Engineer: The target is a HEPN domain-containing protein, with this sequence: MRELKEFEEFLKKGIVKKQTPDEARAKDLNEEAERKFGSLNMILDKIGLSDENANDIIEICYDIVSYLIRAKMLLRGYSSSGAGAHEAEVAYLKTLNFSEEDVRFVNQLRYFRNGIMYYGKRFDKEYAEKVIDFMKKVRERLK

The starting minibinder is: SPSSSARSLQLLAEMEALFDELQEIEDSAMEAAENSDGEDDDVEALKTEEQKEKFSSILDKAIAIMRQLRKQ

Co-folded model of the target and the binder:
């Protein structure tokens, strides 16, 4: 069984760079995450979750999670870019005292989101419900 | 049921193995590619058709297992 890479490995590889904490960019990312959360809630309230829109809901939730993690990274003076940046976000979440189960969930979600974007893989509403629940957990923990 | 619980554990182990395979493909592709054209996206590091097809196939299997777990 492969171990998830530690956050330090991404620093050594230059995928993550140490910099002066960037409170302004972190604030902007947190505000965009909140706007996306409001938009998501509008969709769920007016349309509802179904197998038809599950992929869209999953992508919105992933973006919210990613923005919140990036905002926390920026407040600690880390930025990421390029290939591997999303994997680094998962590794960073591990440093924020999320359980092994949570870290495993978001790492799997990272691969599934790539499946949506590059291969058109279809997910159902039941998985999307789990992704919504996970996103809400991250929001509560990282706000 | 013990039979149901044992099947669930088997499916979870199979799922974990599939994600280990995805990680191996991704790691191999990242080592071969210094700067992929797909910024902020790990899948854009996949260069060969063989890597892309294997990645896609493993995803199909993982999705199928996820649905089977719901039936347990």
């Amino acid at each position: 069984m492969r171990e998830l890479k530690e956050f330090e490995e991404f620093l050594k590889k230059g995928i993550v760079k140490k910099q002066t904490p960037d409170e302004a960019r972190a604030k902007d990312l947190n505000e965009e995450a909140e706007r996306k959360f409001g938009s998501l809630n509008m969709i769920l309230d007016k349309i509802g979750l179904s197998d038809e829109n599950a992929n869209d809901i999953i992508e919105i939730c992933y973006d919210i999670v990613s923005y919140l993690i990036r905002a926390k990274m920026l407040l600690r003076g880390y930025s990421s870019s390029g290939a591997g940046a999303h994997e680094a976000e998962v590794a960073y979440l591990k440093t924020l005292n999320f359980s092994e189960e949570d870290v495993r969930f978001v790492n799997q979600l990272r691969y599934f989101r790539n499946g949506i974007m590059y291969y058109g893989k279809r997910f159902d509403k039941e998985y999307a419900e789990k992704v919504i629940d996970f996103m809400k957990k991250v929001r509560e923990r990282l706000k | 049921s013990p039979s149901s619980s044992a099947r669930s554990l088997q499916l979870l182990a199979e799922m974990e193995a599939l994600f280990d395979e995805l990680q191996e493909i991704e790691d191999s592709a990242m080592e071969a590619a210094e700067n992929s054209d797909g910024e902020d996206d790990d899948v854009e590091a996949l260069k060969t058709e063989e890597q892309k097809e294997k990645f896609s196939s493993i995803l199909d299997k993982a999705i199928a297992i996820m649905r089977q777990l719901r039936k347990q």

Analyst: All the structures and outcomes here are a model's predictions, plausible but unverified by measurement.

Engineer: What's the predicted binding outcome of L59Y, in the binder's second helix?

Analyst: An improvement. Leucine rests against the target's Y111 and F112. Tyrosine keeps those contacts, extends to N114, G115, Y119 and K121, and hydrogen-bonds to N114 and the Y111 backbone. Its large ring and polar tip probably suit this partly aromatic, partly polar site. This variant becomes the running best.

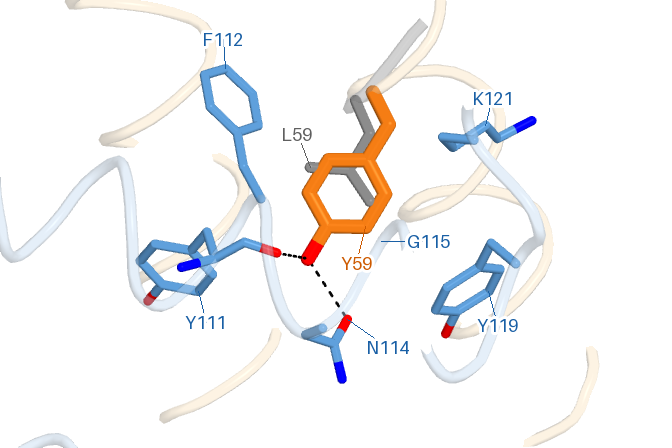
L59Y, with the old side chain gray, the new one orange, and target Y111, F112, N114, G115, Y119 and K121 blue. Here and below, any dashes link polar atoms that lie close in one sampled model; the discussion ignores those that don't recur across predictions.

Engineer: Does the D41V variant, in the binder's loop, show enhanced predicted affinity over the running best?

Analyst: No, greatly diminished. Aspartate lies against target H86, whereas valine only grazes target A83. Binder E26 also loses its salt bridge to target R110 and hydrogen bond to Y111, suggesting that the disturbance spreads beyond the loop.

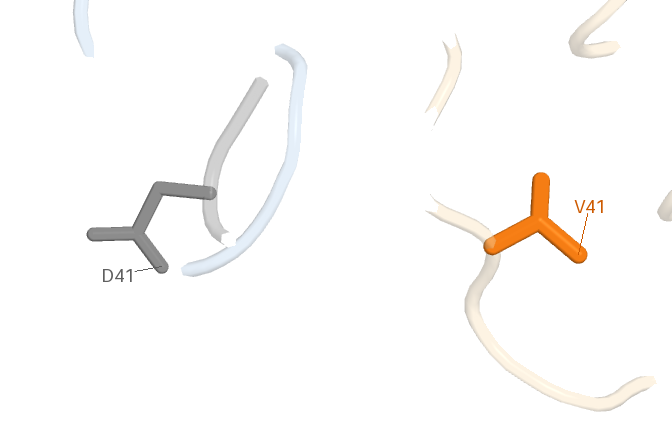
D41V, with the old binder overlaid on the new pose.

Engineer: Does E44L, further along the loop, leave modelled binding intact?

Analyst: No, it impairs it severely. Glutamate hydrogen-bonds to target N114 and Y119 while lying against Y118 and Y119. Leucine's side chain cannot form those bonds and only brushes N114 and Y119, which likely explains the drop.

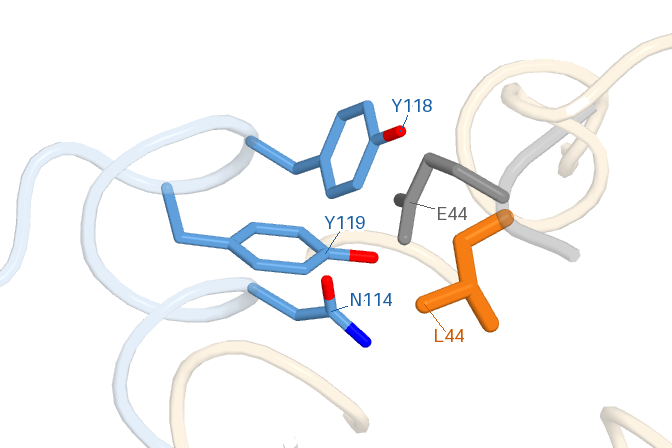
E44L beside target N114, Y118 and Y119.

Engineer: Can you tell me whether E44D damages the interface?

Analyst: Yes, binding likely suffers badly. Aspartate retains the charge but has no stable contact with the target. It is one carbon shorter than glutamate, so reach appears to matter here.

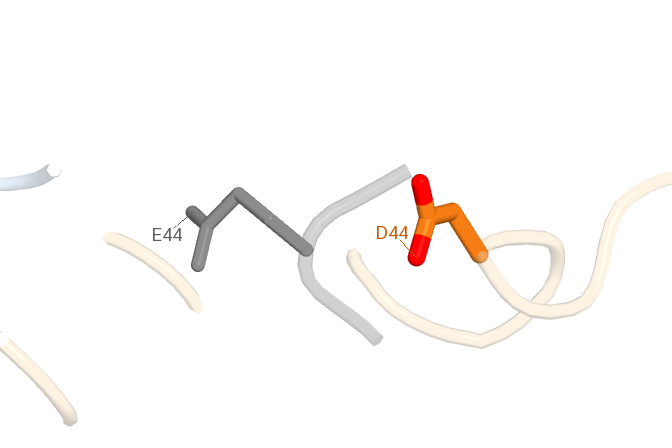
E44D, with the old binder overlaid on the new pose.

Engineer: Is the binder improved by S3L, D40A, E44I and R70L together?

Analyst: It appears not; predicted binding worsens sharply. Binder position 3 stays off the interface, A40 gives up a faint contact, and I44 loses the glutamate's hydrogen bonds. In the second helix, L70 trades a salt bridge with target D124 for contact with Y127 and K130. No substitution can be blamed alone.

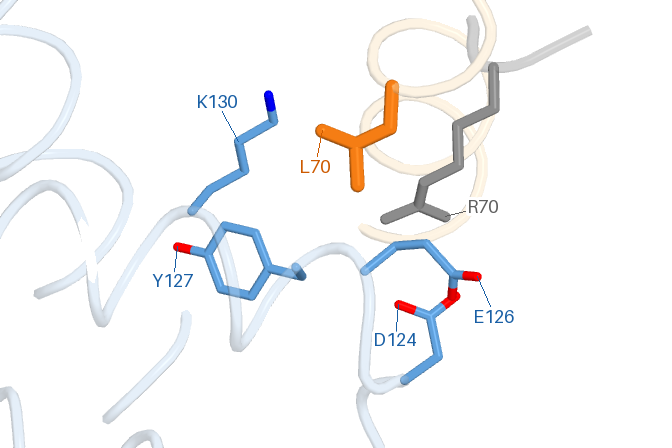
R70L beside target D124, E126, Y127 and K130.

Engineer: Which direction does predicted affinity move with E26K, D42E, E44A and F55L?

Analyst: Steeply downward, and the pose shifts. In the first helix, K26 replaces the acid paired with target R110 with a positive charge. In the second, L55 loses target Y111. Binder A44 disengages while E42 takes over its hydrogen bonds to target N114 and Y119, apparently without making up for the other losses.

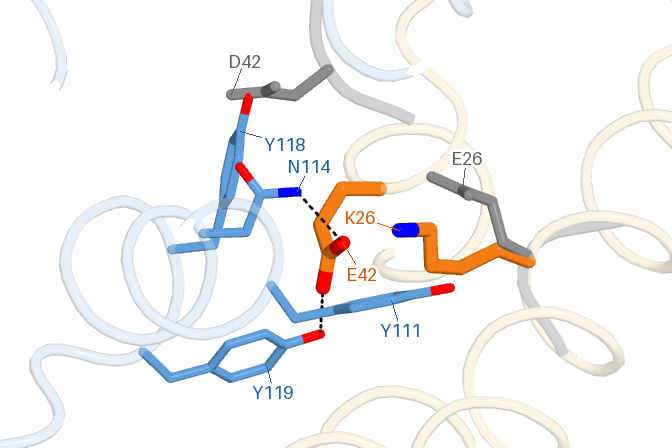
D42E and E26K near target Y111, N114, Y118 and Y119, with the old binder overlaid on the new pose.

Engineer: What's the expected binding outcome of M66L, in the second helix?

Analyst: No meaningful shift. Both side chains nestle against target F112, F123 and Y127, so this aromatic patch seems to accept either hydrophobic residue. The running best keeps methionine.

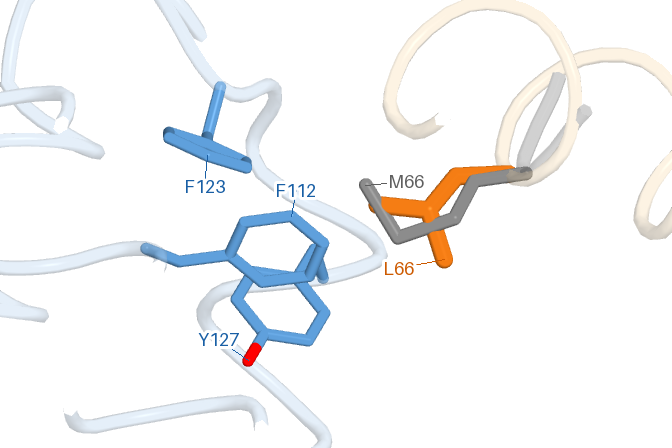
M66L beside target F112, F123 and Y127.

Engineer: Does the variant with E44D, K47R, I63L and R70A show enhanced computed affinity?

Analyst: No, much diminished. Binder D44 reaches target N114 and Y118 here but loses Y119, and A70 cannot pair with target D124. Binder R47 remains peripheral, and L63 preserves contact with target K121 and F123. E44D is a plausible contributor, given its effect alone.

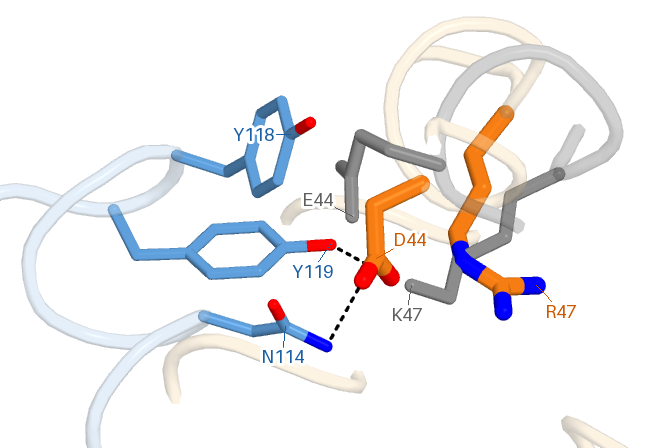
E44D and K47R beside target N114, Y118 and Y119.

Engineer: Does E44Q leave predicted binding intact?

Analyst: No, it impairs it greatly. Glutamine matches glutamate's length, still touching target Y118 and hydrogen-bonding to Y119, but the N114 bond disappears. Binder E26 also loses its bonds to target R110 and Y111. This suggests that position 44 needs the carboxylate as well as the reach.

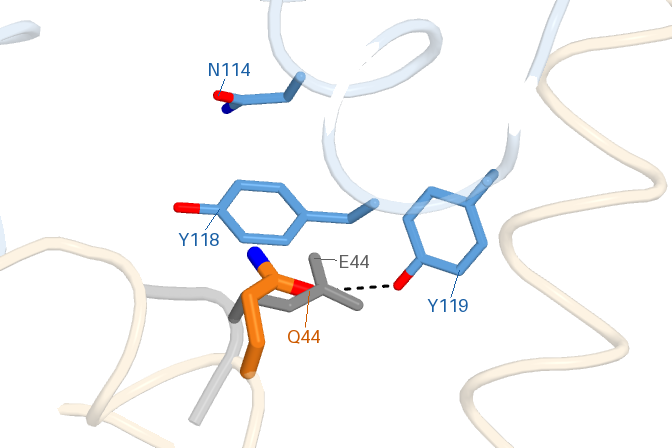
E44Q beside target N114, Y118 and Y119.

Engineer: Is the binder improved by E16S, G38V, D40A and V43E?

Analyst: It appears so; predicted binding strengthens. In the loop, A40 forms a backbone-to-backbone hydrogen bond with target A83, which aspartate only skimmed. E43 keeps valine's contact with A83 and adds a hydrogen bond to the target's G84 backbone. Binder S16 gives up a salt bridge to target R104, V38 makes no lasting contact, and binder E34 gains a salt bridge to target K13. A better seated loop may explain the gain, though no substitution is isolated. All four join L59Y in the running best.

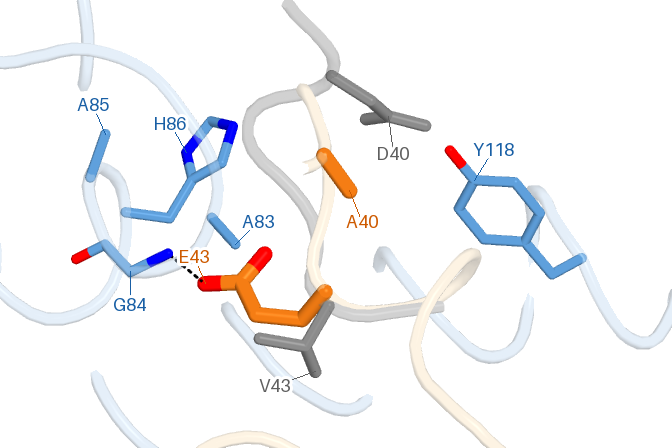
V43E and D40A beside target A83, G84, A85, H86 and Y118.

Engineer: Which way does modelled affinity move with E34Q, D41L, E43Y and R70H?

Analyst: Downward. Binder L41 gains a backbone hydrogen bond with target A83, and Y43 swaps the bond to target G84 for one to E87. Binder Q34 and H70 lose the salt bridges to target K13 and D124, which may outweigh the new loop contacts.

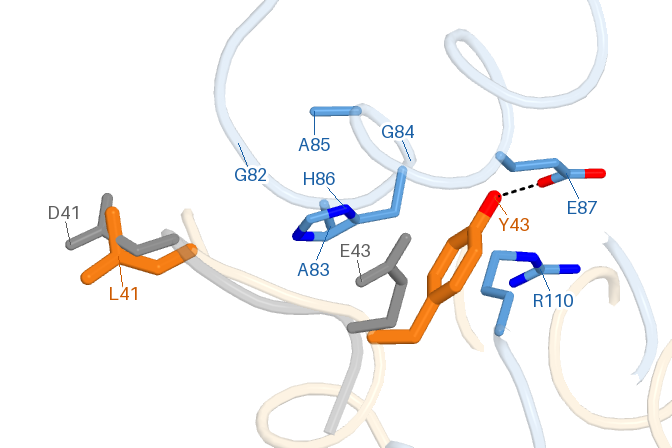
E43Y and D41L near target A83, G84, H86, E87 and R110.

Engineer: What's the predicted binding outcome of F19L, E34F, E44L and R67F?

Analyst: A large reduction. In the first helix, L19 no longer reaches target F112, and F34 cannot form the salt bridge to target K13. Binder L44 comes away from the target, while position 67 stays marginal. The causes are entangled, although E44L is already costly by itself.

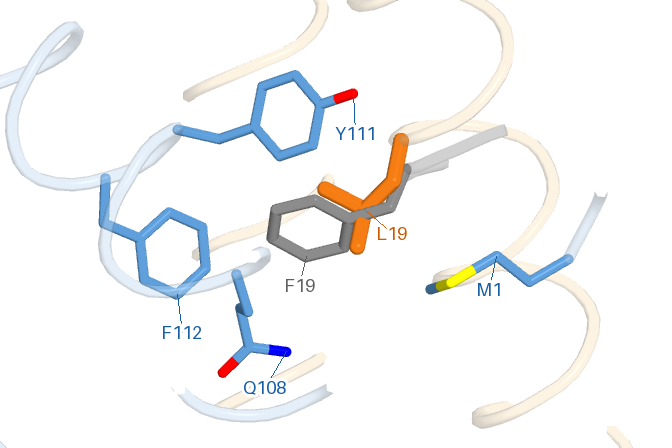
F19L beside target M1, Q108, Y111 and F112.

Engineer: Does D60E, in the second helix, leave computed binding intact?

Analyst: Yes, essentially untouched. Either acid forms a salt bridge with target K121, whose flexible side chain probably absorbs the difference in length. The running best keeps aspartate.

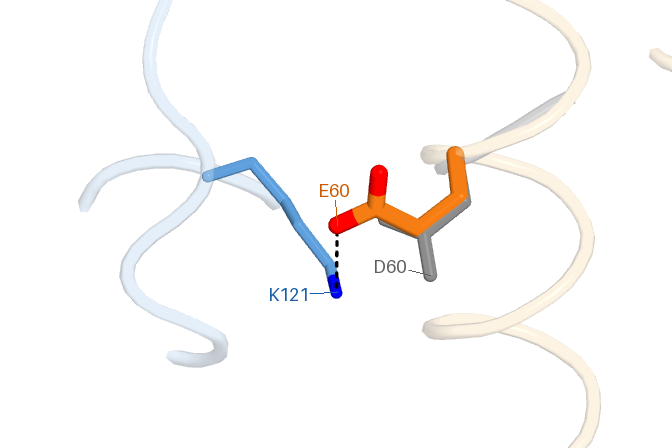
D60E beside target K121.

Engineer: Can you tell me whether E44I alone damages the interface?

Analyst: Yes, binding likely suffers heavily. Isoleucine still leans on target Y118 but loses the hydrogen bonds to N114 and Y119. Hydrophobic contact seems a poor replacement for that polar anchor.

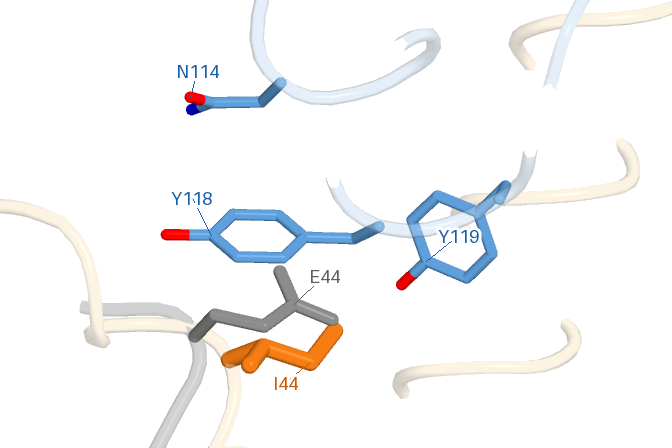
E44I beside target N114, Y118 and Y119.

Engineer: Is the binder improved by E24D, A40L, E43D and Y59F?

Analyst: It appears not; predicted binding worsens. Binder D24 keeps the salt bridge to target R2, and D43 the hydrogen bond to target G84, but L40 loses the backbone bond with target A83. Binder F59 touches the same neighbours as tyrosine without bonding to target Y111 or N114. The missing hydroxyl may matter, but this variant doesn't isolate it.

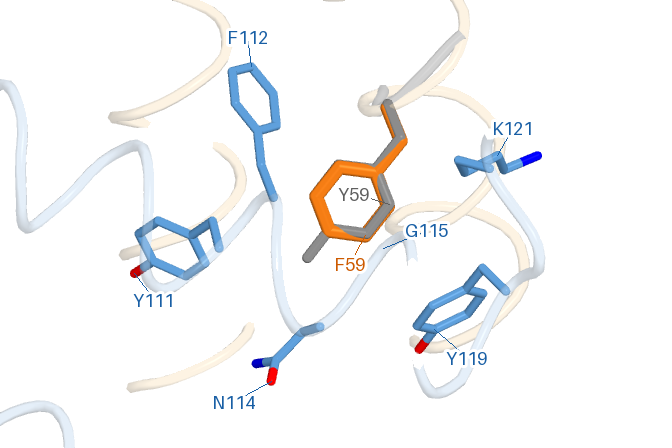
Y59F among target Y111, F112, N114, G115, Y119 and K121.

Engineer: Which direction does expected affinity move with E44F, K52R, F55T and I65L?

Analyst: Downward. Binder F44 sits against target Y118 and Y119 without glutamate's hydrogen bonds. In the second helix, R52 loosens the contact with target Y119, the smaller T55 loses target Y111, and position 65 stays off the interface. Both polar and aromatic losses could contribute.

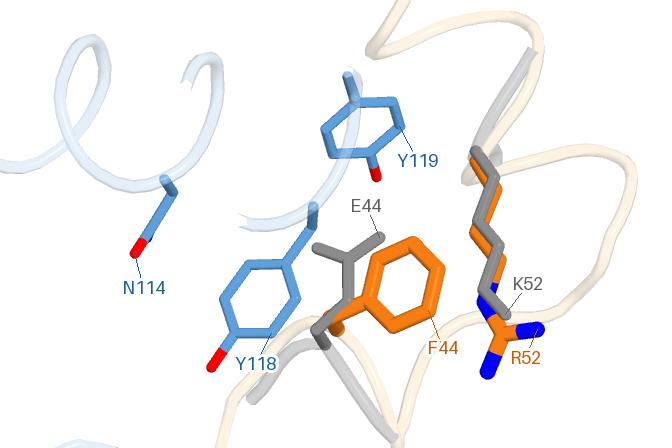
E44F and K52R beside target N114, Y118 and Y119.

Engineer: What's the modelled binding outcome of Y59V?

Analyst: A reduction. Valine retains contact with target F112 and K121 but loses Y111, N114, G115 and Y119, hydrogen bonds included. It is probably too small to span the site, and it has no polar tip.

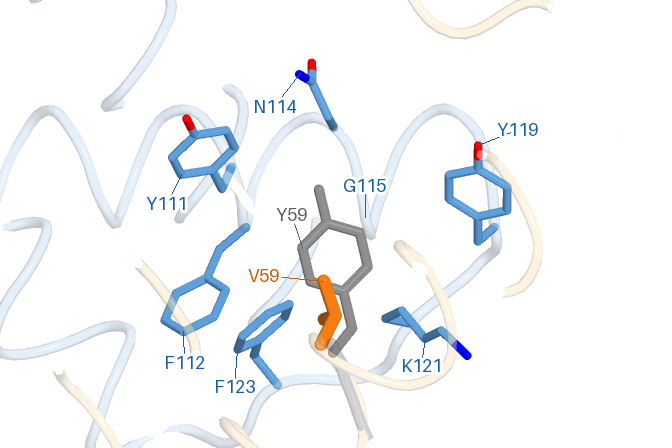
Y59V among target Y111, F112, N114, G115, Y119, K121 and F123.

Engineer: Which design comes out best overall?

Analyst: The one carrying E16S, G38V, D40A, V43E and L59Y, which is predicted to bind far better than the start, with a confidently modelled interface. Its sequence is: SPSSSARSLQLLAEMSALFDELQEIEDSAMEAAENSDVEADDEEALKTEEQKEKFSSIYDKAIAIMRQLRKQ

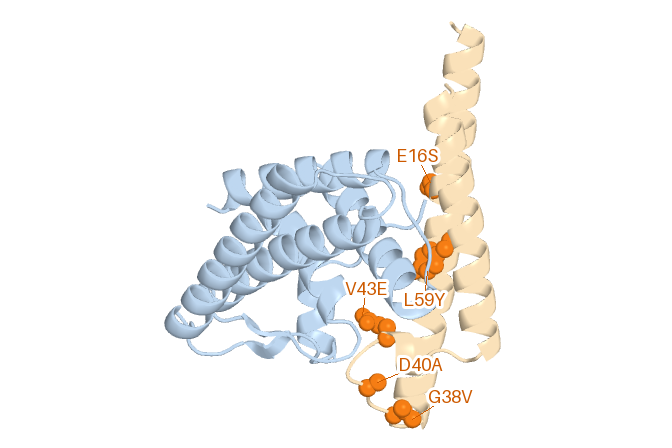
The whole final complex, with the target pale blue, the binder pale orange, and side chains that differ from the start as orange spheres.

Engineer: What does this target want from a binder?

Analyst: The predictions favor side chains that combine close contact with hydrogen bonding around target Y111, N114, Y118 and Y119. The clearest requirement is glutamate at binder position 44, where shorter, neutral and aliphatic replacements each cost heavily. At binder position 59, tyrosine does better than leucine or valine.

Around these, the favored design sets binder F19 and F55 against the target's aromatic rings, with methionine or leucine at 66. Its loop follows target A83 and G84 through A40 and E43, and its E26, E34 and R70 pair with target R110, K13 and D124 respectively. Apart from 66, those positions change only in combinations, so their individual worth is less certain. Either acid serves at binder position 60.

The predictions argue against replacing binder E44, shrinking Y59 or putting valine at 41, and they suggest caution about trading salt bridges for hydrophobic contact.